# Side-chain requirements for a nanobody against a helix-turn-helix domain protein

The site on this helix-turn-helix domain protein from Actinomycetes poses a mixed chemical problem. A glycine-containing loop offers backbone groups for hydrogen bonding, while a neighboring strand and helix present nonpolar side chains alongside polar and acidic ones. A binder, here a nanobody (VHH), has to accommodate both kinds of surface. All structures and binding outcomes below are predicted by computation, and none has been measured.

Target sequence: MDTRITPAVVPERHLYRIPEAIRLLSMSRSVIYEQIRAGRLATVKQGRTRLVPAIAINQYVELLMSESGGSYGEAA

Starting nanobody: QVQLQQSGGGLVQAGGSLRLSCAASGRTSIIGATGWFRQAPGKEREFVGGIQWILGRTTYADSVRGRFTISRDDAKATVYLQMNSLKPEDTAVYYCATSRYQNGLRDEEKYDIWGQGTQVTVSS

Numbering is sequential along each chain and follows no antibody scheme. In the starting model, the binder's CDR1 loop lies against target helix residues Q59, E62 and S66. CDR2 meets target A42, V44, I55, A56 and Q59, and CDR3 reaches target R37, G39, A42 and L63. Each round mutates the parent, meaning the best binder so far, and is compared with it.

## Round 1: S29->T and L55->F

With S29->T in CDR1 and L55->F in CDR2, predicted binding is reduced. In the parent, binder S29 touches target E62, and binder L55 rests on target A42 and V44. Both replacements add bulk, but the variant cannot be placed reliably on the target, so neither can be singled out. The starting design remains the parent.

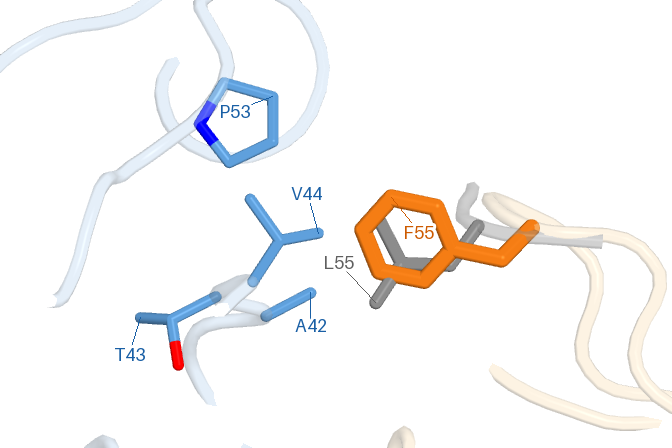
Binder L55->F near target A42, T43, V44 and P53, with the old side chain in gray, the new one in orange and target residues in blue. In every panel, a dashed line is a polar contact in that particular model; the discussion ignores those that don't recur across predictions.

## Round 2: R27->M

The CDR1 mutation R27->M is computed to be unfavorable and is not kept. Binder R27 lies against target S66, whereas the methionine variant has no dependable bound model. Methionine is long and flexible but uncharged, so arginine's polar end may matter, although the parent's contacts do not show why.

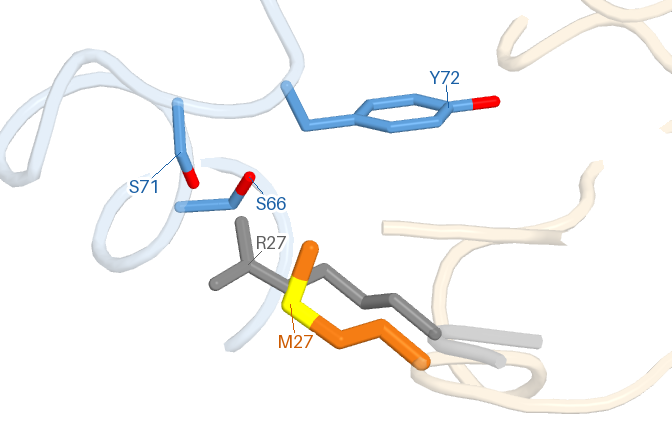
Binder R27->M with target S66, S71 and Y72.

## Round 3: Q102->N

Predicted binding is improved by Q102->N in CDR3. Binder Q102 makes a backbone-to-backbone hydrogen bond with target G39 and lies against G39 and A42. Asparagine keeps that bond and the A42 contact, and adds hydrogen bonds to the G39 backbone and to target Q59. In CDR1, the backbone bond to target Q59 shifts from binder I30 to I31.

Shortening the side chain by one methylene probably puts the amide where the target loop can use it. This variant becomes the parent.

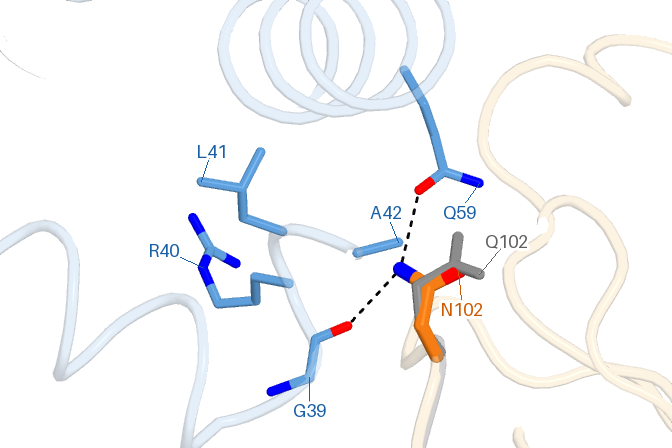
Binder Q102->N with target G39, R40, L41, A42 and Q59.

## Round 4: I30->F and N103->V

Combining I30->F in CDR1 with N103->V in CDR3 sharply reduces predicted binding. In the parent, binder I30 sits against target E62, while binder N103 hydrogen-bonds to the backbone of target R37 and touches G39. The variant's position on the target is uncertain. Phenylalanine may crowd the helix, and valine has no side-chain group for hydrogen bonding; either could be responsible. Both mutations are dropped.

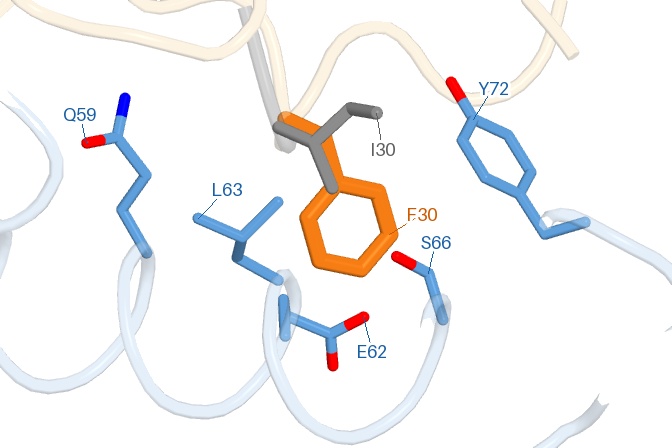
Binder I30->F, with the variant laid onto the parent's pose, beside target Q59, E62, L63, S66 and Y72.

## Round 5: S29->K and R100->I

The pair S29->K in CDR1 and R100->I in CDR3 is computed to be favorable. Binder S29 only grazes target Q59 and E62 in the parent, whereas K29 settles against E62. Binder I100 keeps the contact that arginine makes with target L63 and gains a backbone hydrogen bond to target Q59.

Lysine plausibly suits the acidic glutamate, although no salt bridge is modelled, and isoleucine is a natural nonpolar partner for leucine. Their separate contributions are unresolved, and both are carried forward in the new parent.

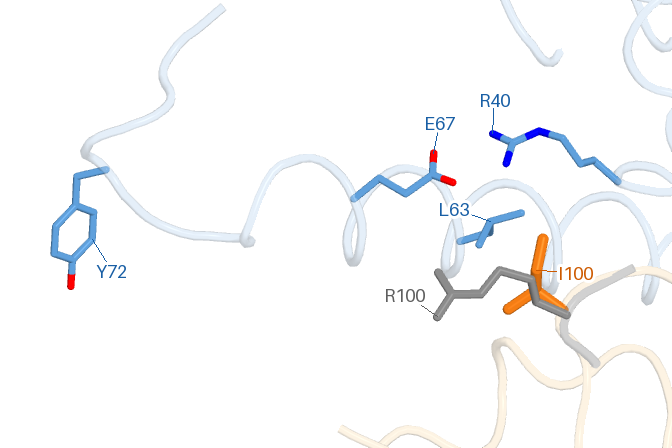
Binder R100->I with target R40, L63, E67 and Y72.

## Round 6: K29->L

K29->L greatly reduces predicted binding, and lysine is retained. The parent's K29 lies against target E62, but no credible complex emerges with leucine. A branched hydrocarbon offers the glutamate neither charge nor hydrogen bonding, which suggests that this position prefers a polar side chain.

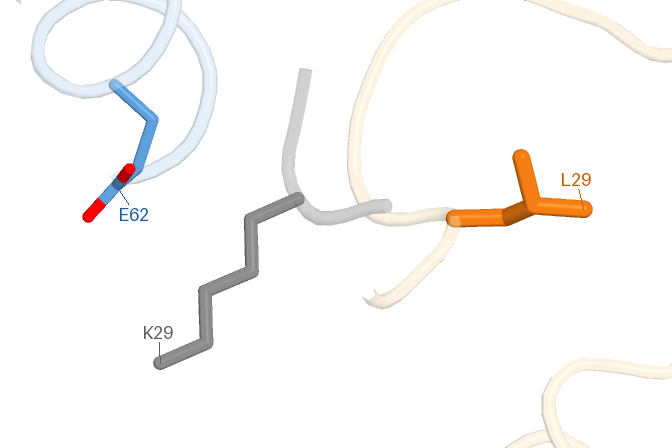
Binder K29->L, with the variant laid onto the parent's pose, beside target E62.

## Round 7: G32->Y and I100->T

Together, G32->Y in CDR1 and I100->T in CDR3 are computed to be strongly unfavorable. In the parent, binder G32 skims target Q59, and binder I100 contacts target L63 while its backbone bonds to Q59. The variant gives no reliable pose. Tyrosine needs much more room than glycine, and threonine offers leucine less nonpolar surface, but these effects cannot be separated. The parent stands.

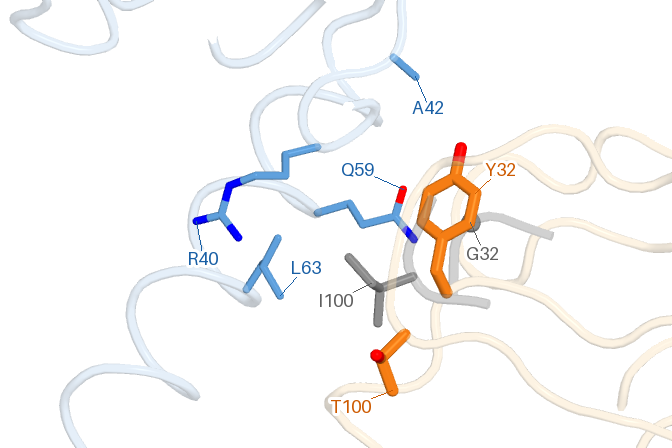
Binder G32->Y and I100->T with target R40, A42, Q59 and L63.

## Round 8: I30->K

Predicted binding is much reduced by I30->K alone. In the current parent, binder I30 again hydrogen-bonds through its backbone to target Q59, and it lies against target E62 and L63. The lysine variant cannot be positioned with confidence, even though glutamate is nearby to complement its charge. Isoleucine's compact nonpolar shape probably fits this stretch of helix better, and it stays.

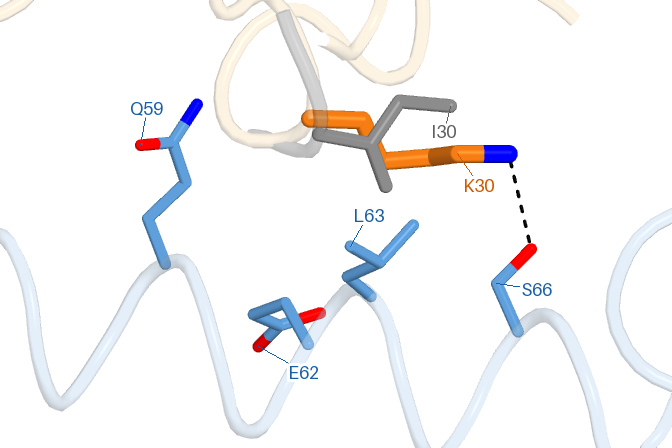
Binder I30->K with target Q59, E62, L63 and S66.

## Round 9: R27->L and I30->Q

The CDR1 pair R27->L and I30->Q is computed to be highly unfavorable and is discarded. It alters the binder residues facing target S66 and target Q59, E62 and L63, respectively, and leaves no trustworthy model of the complex. Losing the charge at 27 or the nonpolar side chain at 30 would each fit the earlier single mutations, so the cause is ambiguous.

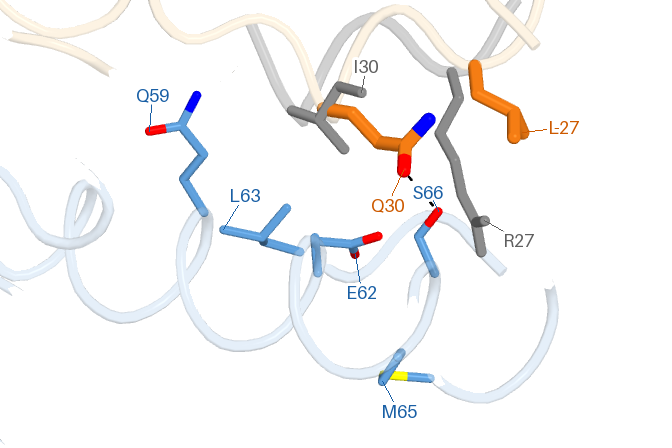
Binder I30->Q and R27->L with target Q59, E62, L63, M65 and S66.

## Round 10: R27->Y and I54->F

With R27->Y in CDR1 and I54->F in CDR2, predicted binding is reduced by a wide margin. The parent's R27 meets target S66, and its I54 nestles among target A42, I55, A56 and Q59. No clear binding mode is found for the variant. A rigid ring may fit that largely nonpolar patch poorly, but replacing R27 could also account for the loss. Neither mutation is kept.

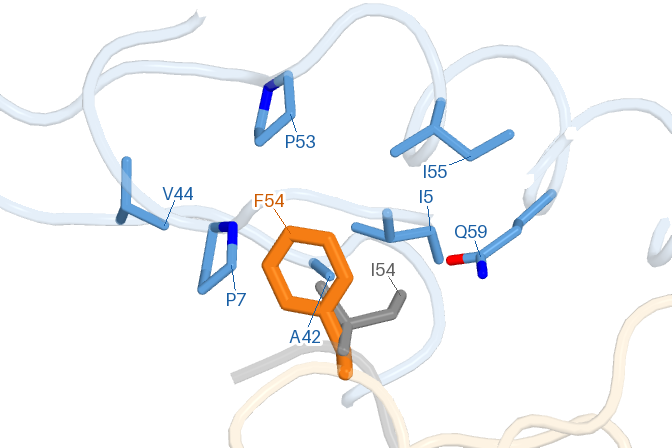
Binder I54->F with target I5, P7, A42, V44, P53, I55 and Q59.

## Round 11: N102->Y

N102->Y is computed to be strongly unfavorable. In this parent, binder N102 hydrogen-bonds to the target G39 backbone through both its main chain and its side chain, and touches target A42. The tyrosine variant has no well-defined pose. With glutamine also behind asparagine, the position appears to favor a short polar group close to the target loop. N102 is retained.

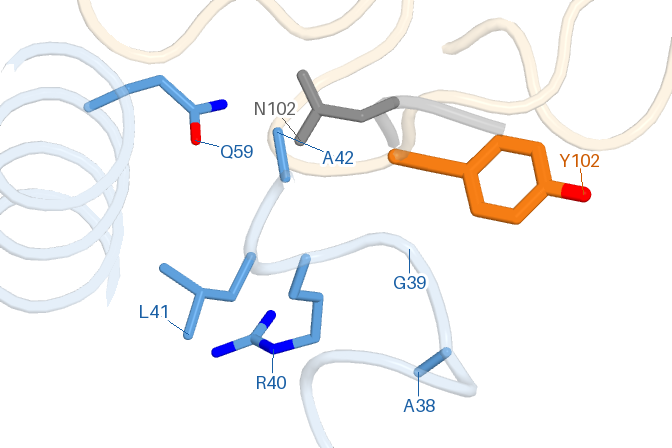
Binder N102->Y, with the variant laid onto the parent's pose, beside target A38, G39, R40, L41, A42 and Q59.

## Round 12: G32->L

On its own, G32->L markedly reduces predicted binding. Binder G32 makes only marginal contact with target Q59, yet the leucine variant cannot be placed convincingly, so contacts alone do not explain the result. Glycine may leave necessary space or permit a backbone shape that CDR1 needs. It remains in the parent.

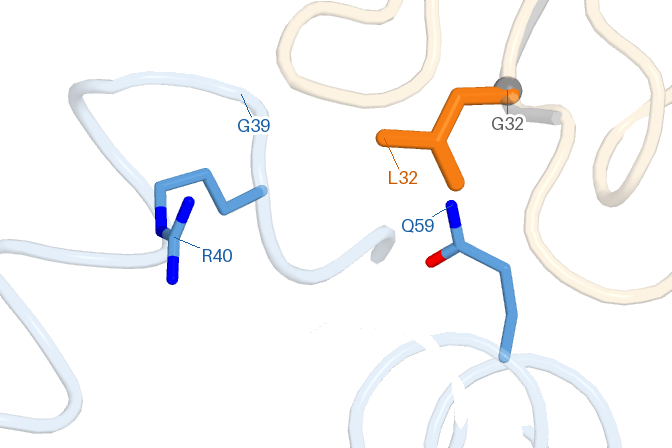
Binder G32->L, with the variant laid onto the parent's pose, beside target G39, R40 and Q59.

## Round 13: G32->A and I54->A

Predicted binding is greatly reduced when G32->A accompanies I54->A. Binder A32 brushes target Q59 much as glycine does. Binder A54, however, only grazes target A42, I55 and Q59, and loses isoleucine's contact with A56. Elsewhere, binder L55 gains contact with target A42, and binder N102 replaces Y101 against target G39.

Thinner packing at 54 is a plausible cause, though a cost from the methyl group at 32 is not excluded. The parent is unchanged.

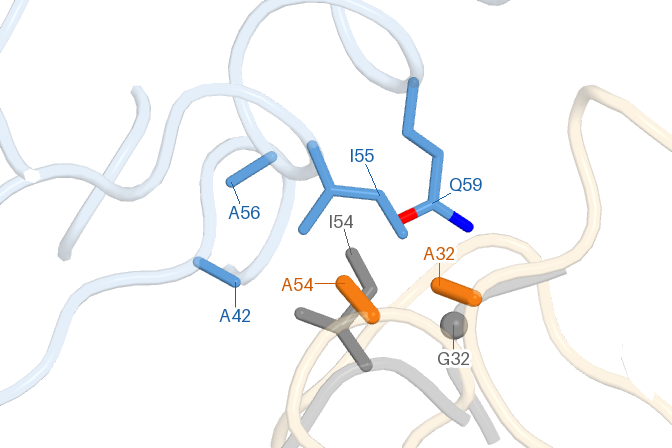
Binder I54->A and G32->A with target A42, I55, A56 and Q59.

## Round 14: G32->Y and Y101->P

G32->Y, now paired with Y101->P in CDR3, is computed to be very unfavorable. In the parent, binder G32 is at the edge of target Q59, and binder Y101 lies on target G39 and R40. The variant yields no dependable complex and is set aside. Proline removes the aromatic surface and constrains the backbone, but bulk at 32 is already suspect, so little can be concluded about 101.

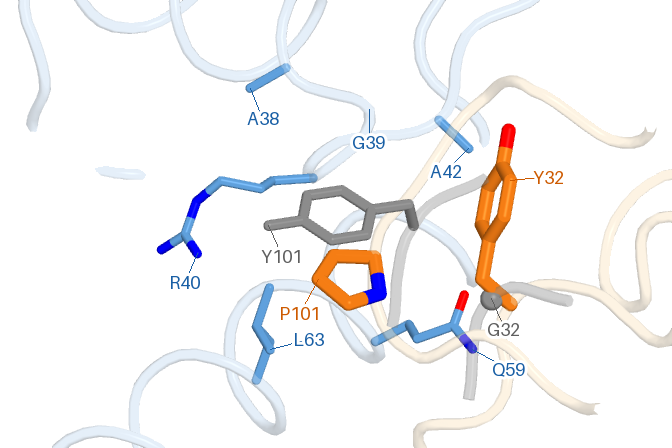
Binder Y101->P and G32->Y with target A38, G39, R40, A42, Q59 and L63.

## Round 15: N103->Q

With N103->Q, predicted binding is reduced. Both binder residues touch target G39, but asparagine hydrogen-bonds to the backbone of target R37, whereas glutamine bonds to that of I36. The longer side chain may reach its partner with poorer geometry or lose more flexibility in doing so. Asparagine is kept.

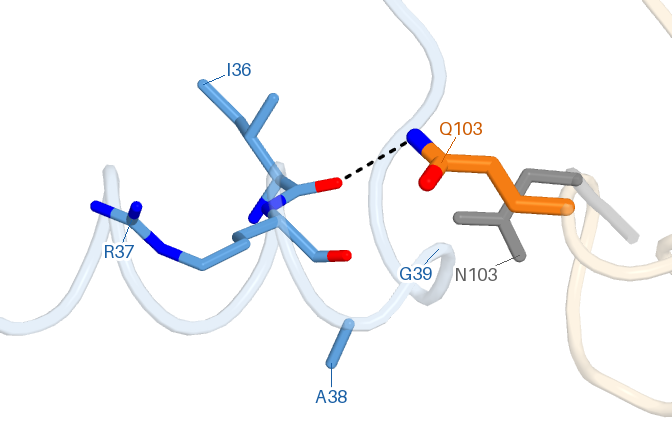
Binder N103->Q with target I36, R37, A38 and G39.

## Round 16: I54->S

The single mutation I54->S is computed to be strongly unfavorable. Binder I54 fits closely against target A42, I55, A56 and Q59, while serine makes only glancing contact with the first three. New contacts of binder L55 with target P53 and binder N102 with target G39 do not compensate. As with alanine, a small side chain probably leaves this nonpolar patch underfilled. The parent is retained.

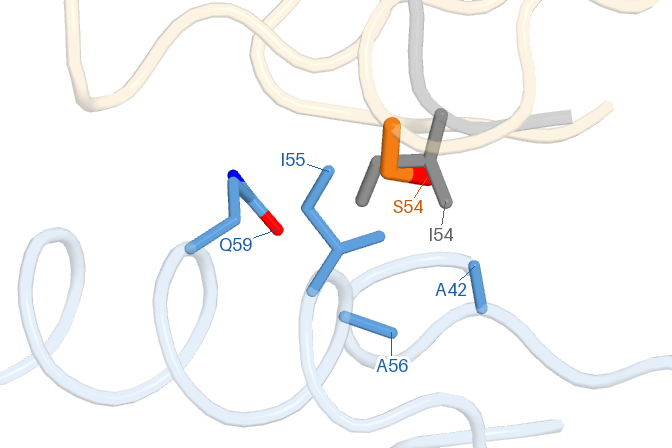
Binder I54->S with target A42, I55, A56 and Q59.

## The resulting design

The best design is the round 5 variant, carrying S29->K, R100->I and Q102->N. Its predicted binding is greatly improved over the start, and its interface is modelled with moderate confidence.

Final nanobody: QVQLQQSGGGLVQAGGSLRLSCAASGRTKIIGATGWFRQAPGKEREFVGGIQWILGRTTYADSVRGRFTISRDDAKATVYLQMNSLKPEDTAVYYCATSIYNNGLRDEEKYDIWGQGTQVTVSS

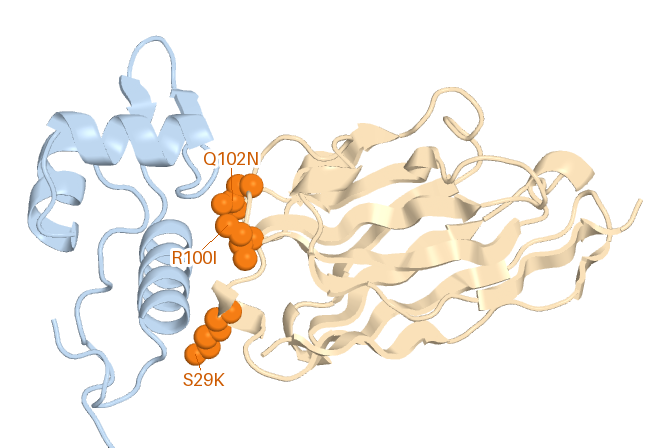
The whole final complex, with the target in pale blue, the binder in pale orange and side chains that differ from the start as orange spheres.

## What the target asks of a binder

The predictions favor short amides against the target's loop and the helix end before it. Binder N102 bonds to the backbone of target G39 and binder N103 to that of R37, and asparagine outperforms glutamine at both positions.

They also favor branched nonpolar side chains in the middle of the site. Binder I54 covers target A42, I55 and A56, while binder I30 and I100 meet target L63 and bond through their backbones to Q59. Single mutations support I54 and I30, but I100 is tested only in pairs. The same limit applies to binder L55 on target V44 and binder Y101 on target G39 and R40.

Further along the target helix, the models prefer long, positively charged residues, with binder K29 at target E62 and binder R27 at target S66. Binder position 32 is best left as glycine among the options tried.

On these predictions, the changes to avoid are nonpolar replacements at binder 27 or 29, lysine at 30, bulk at 32, a small residue at 54, and longer or larger side chains at 102 and 103.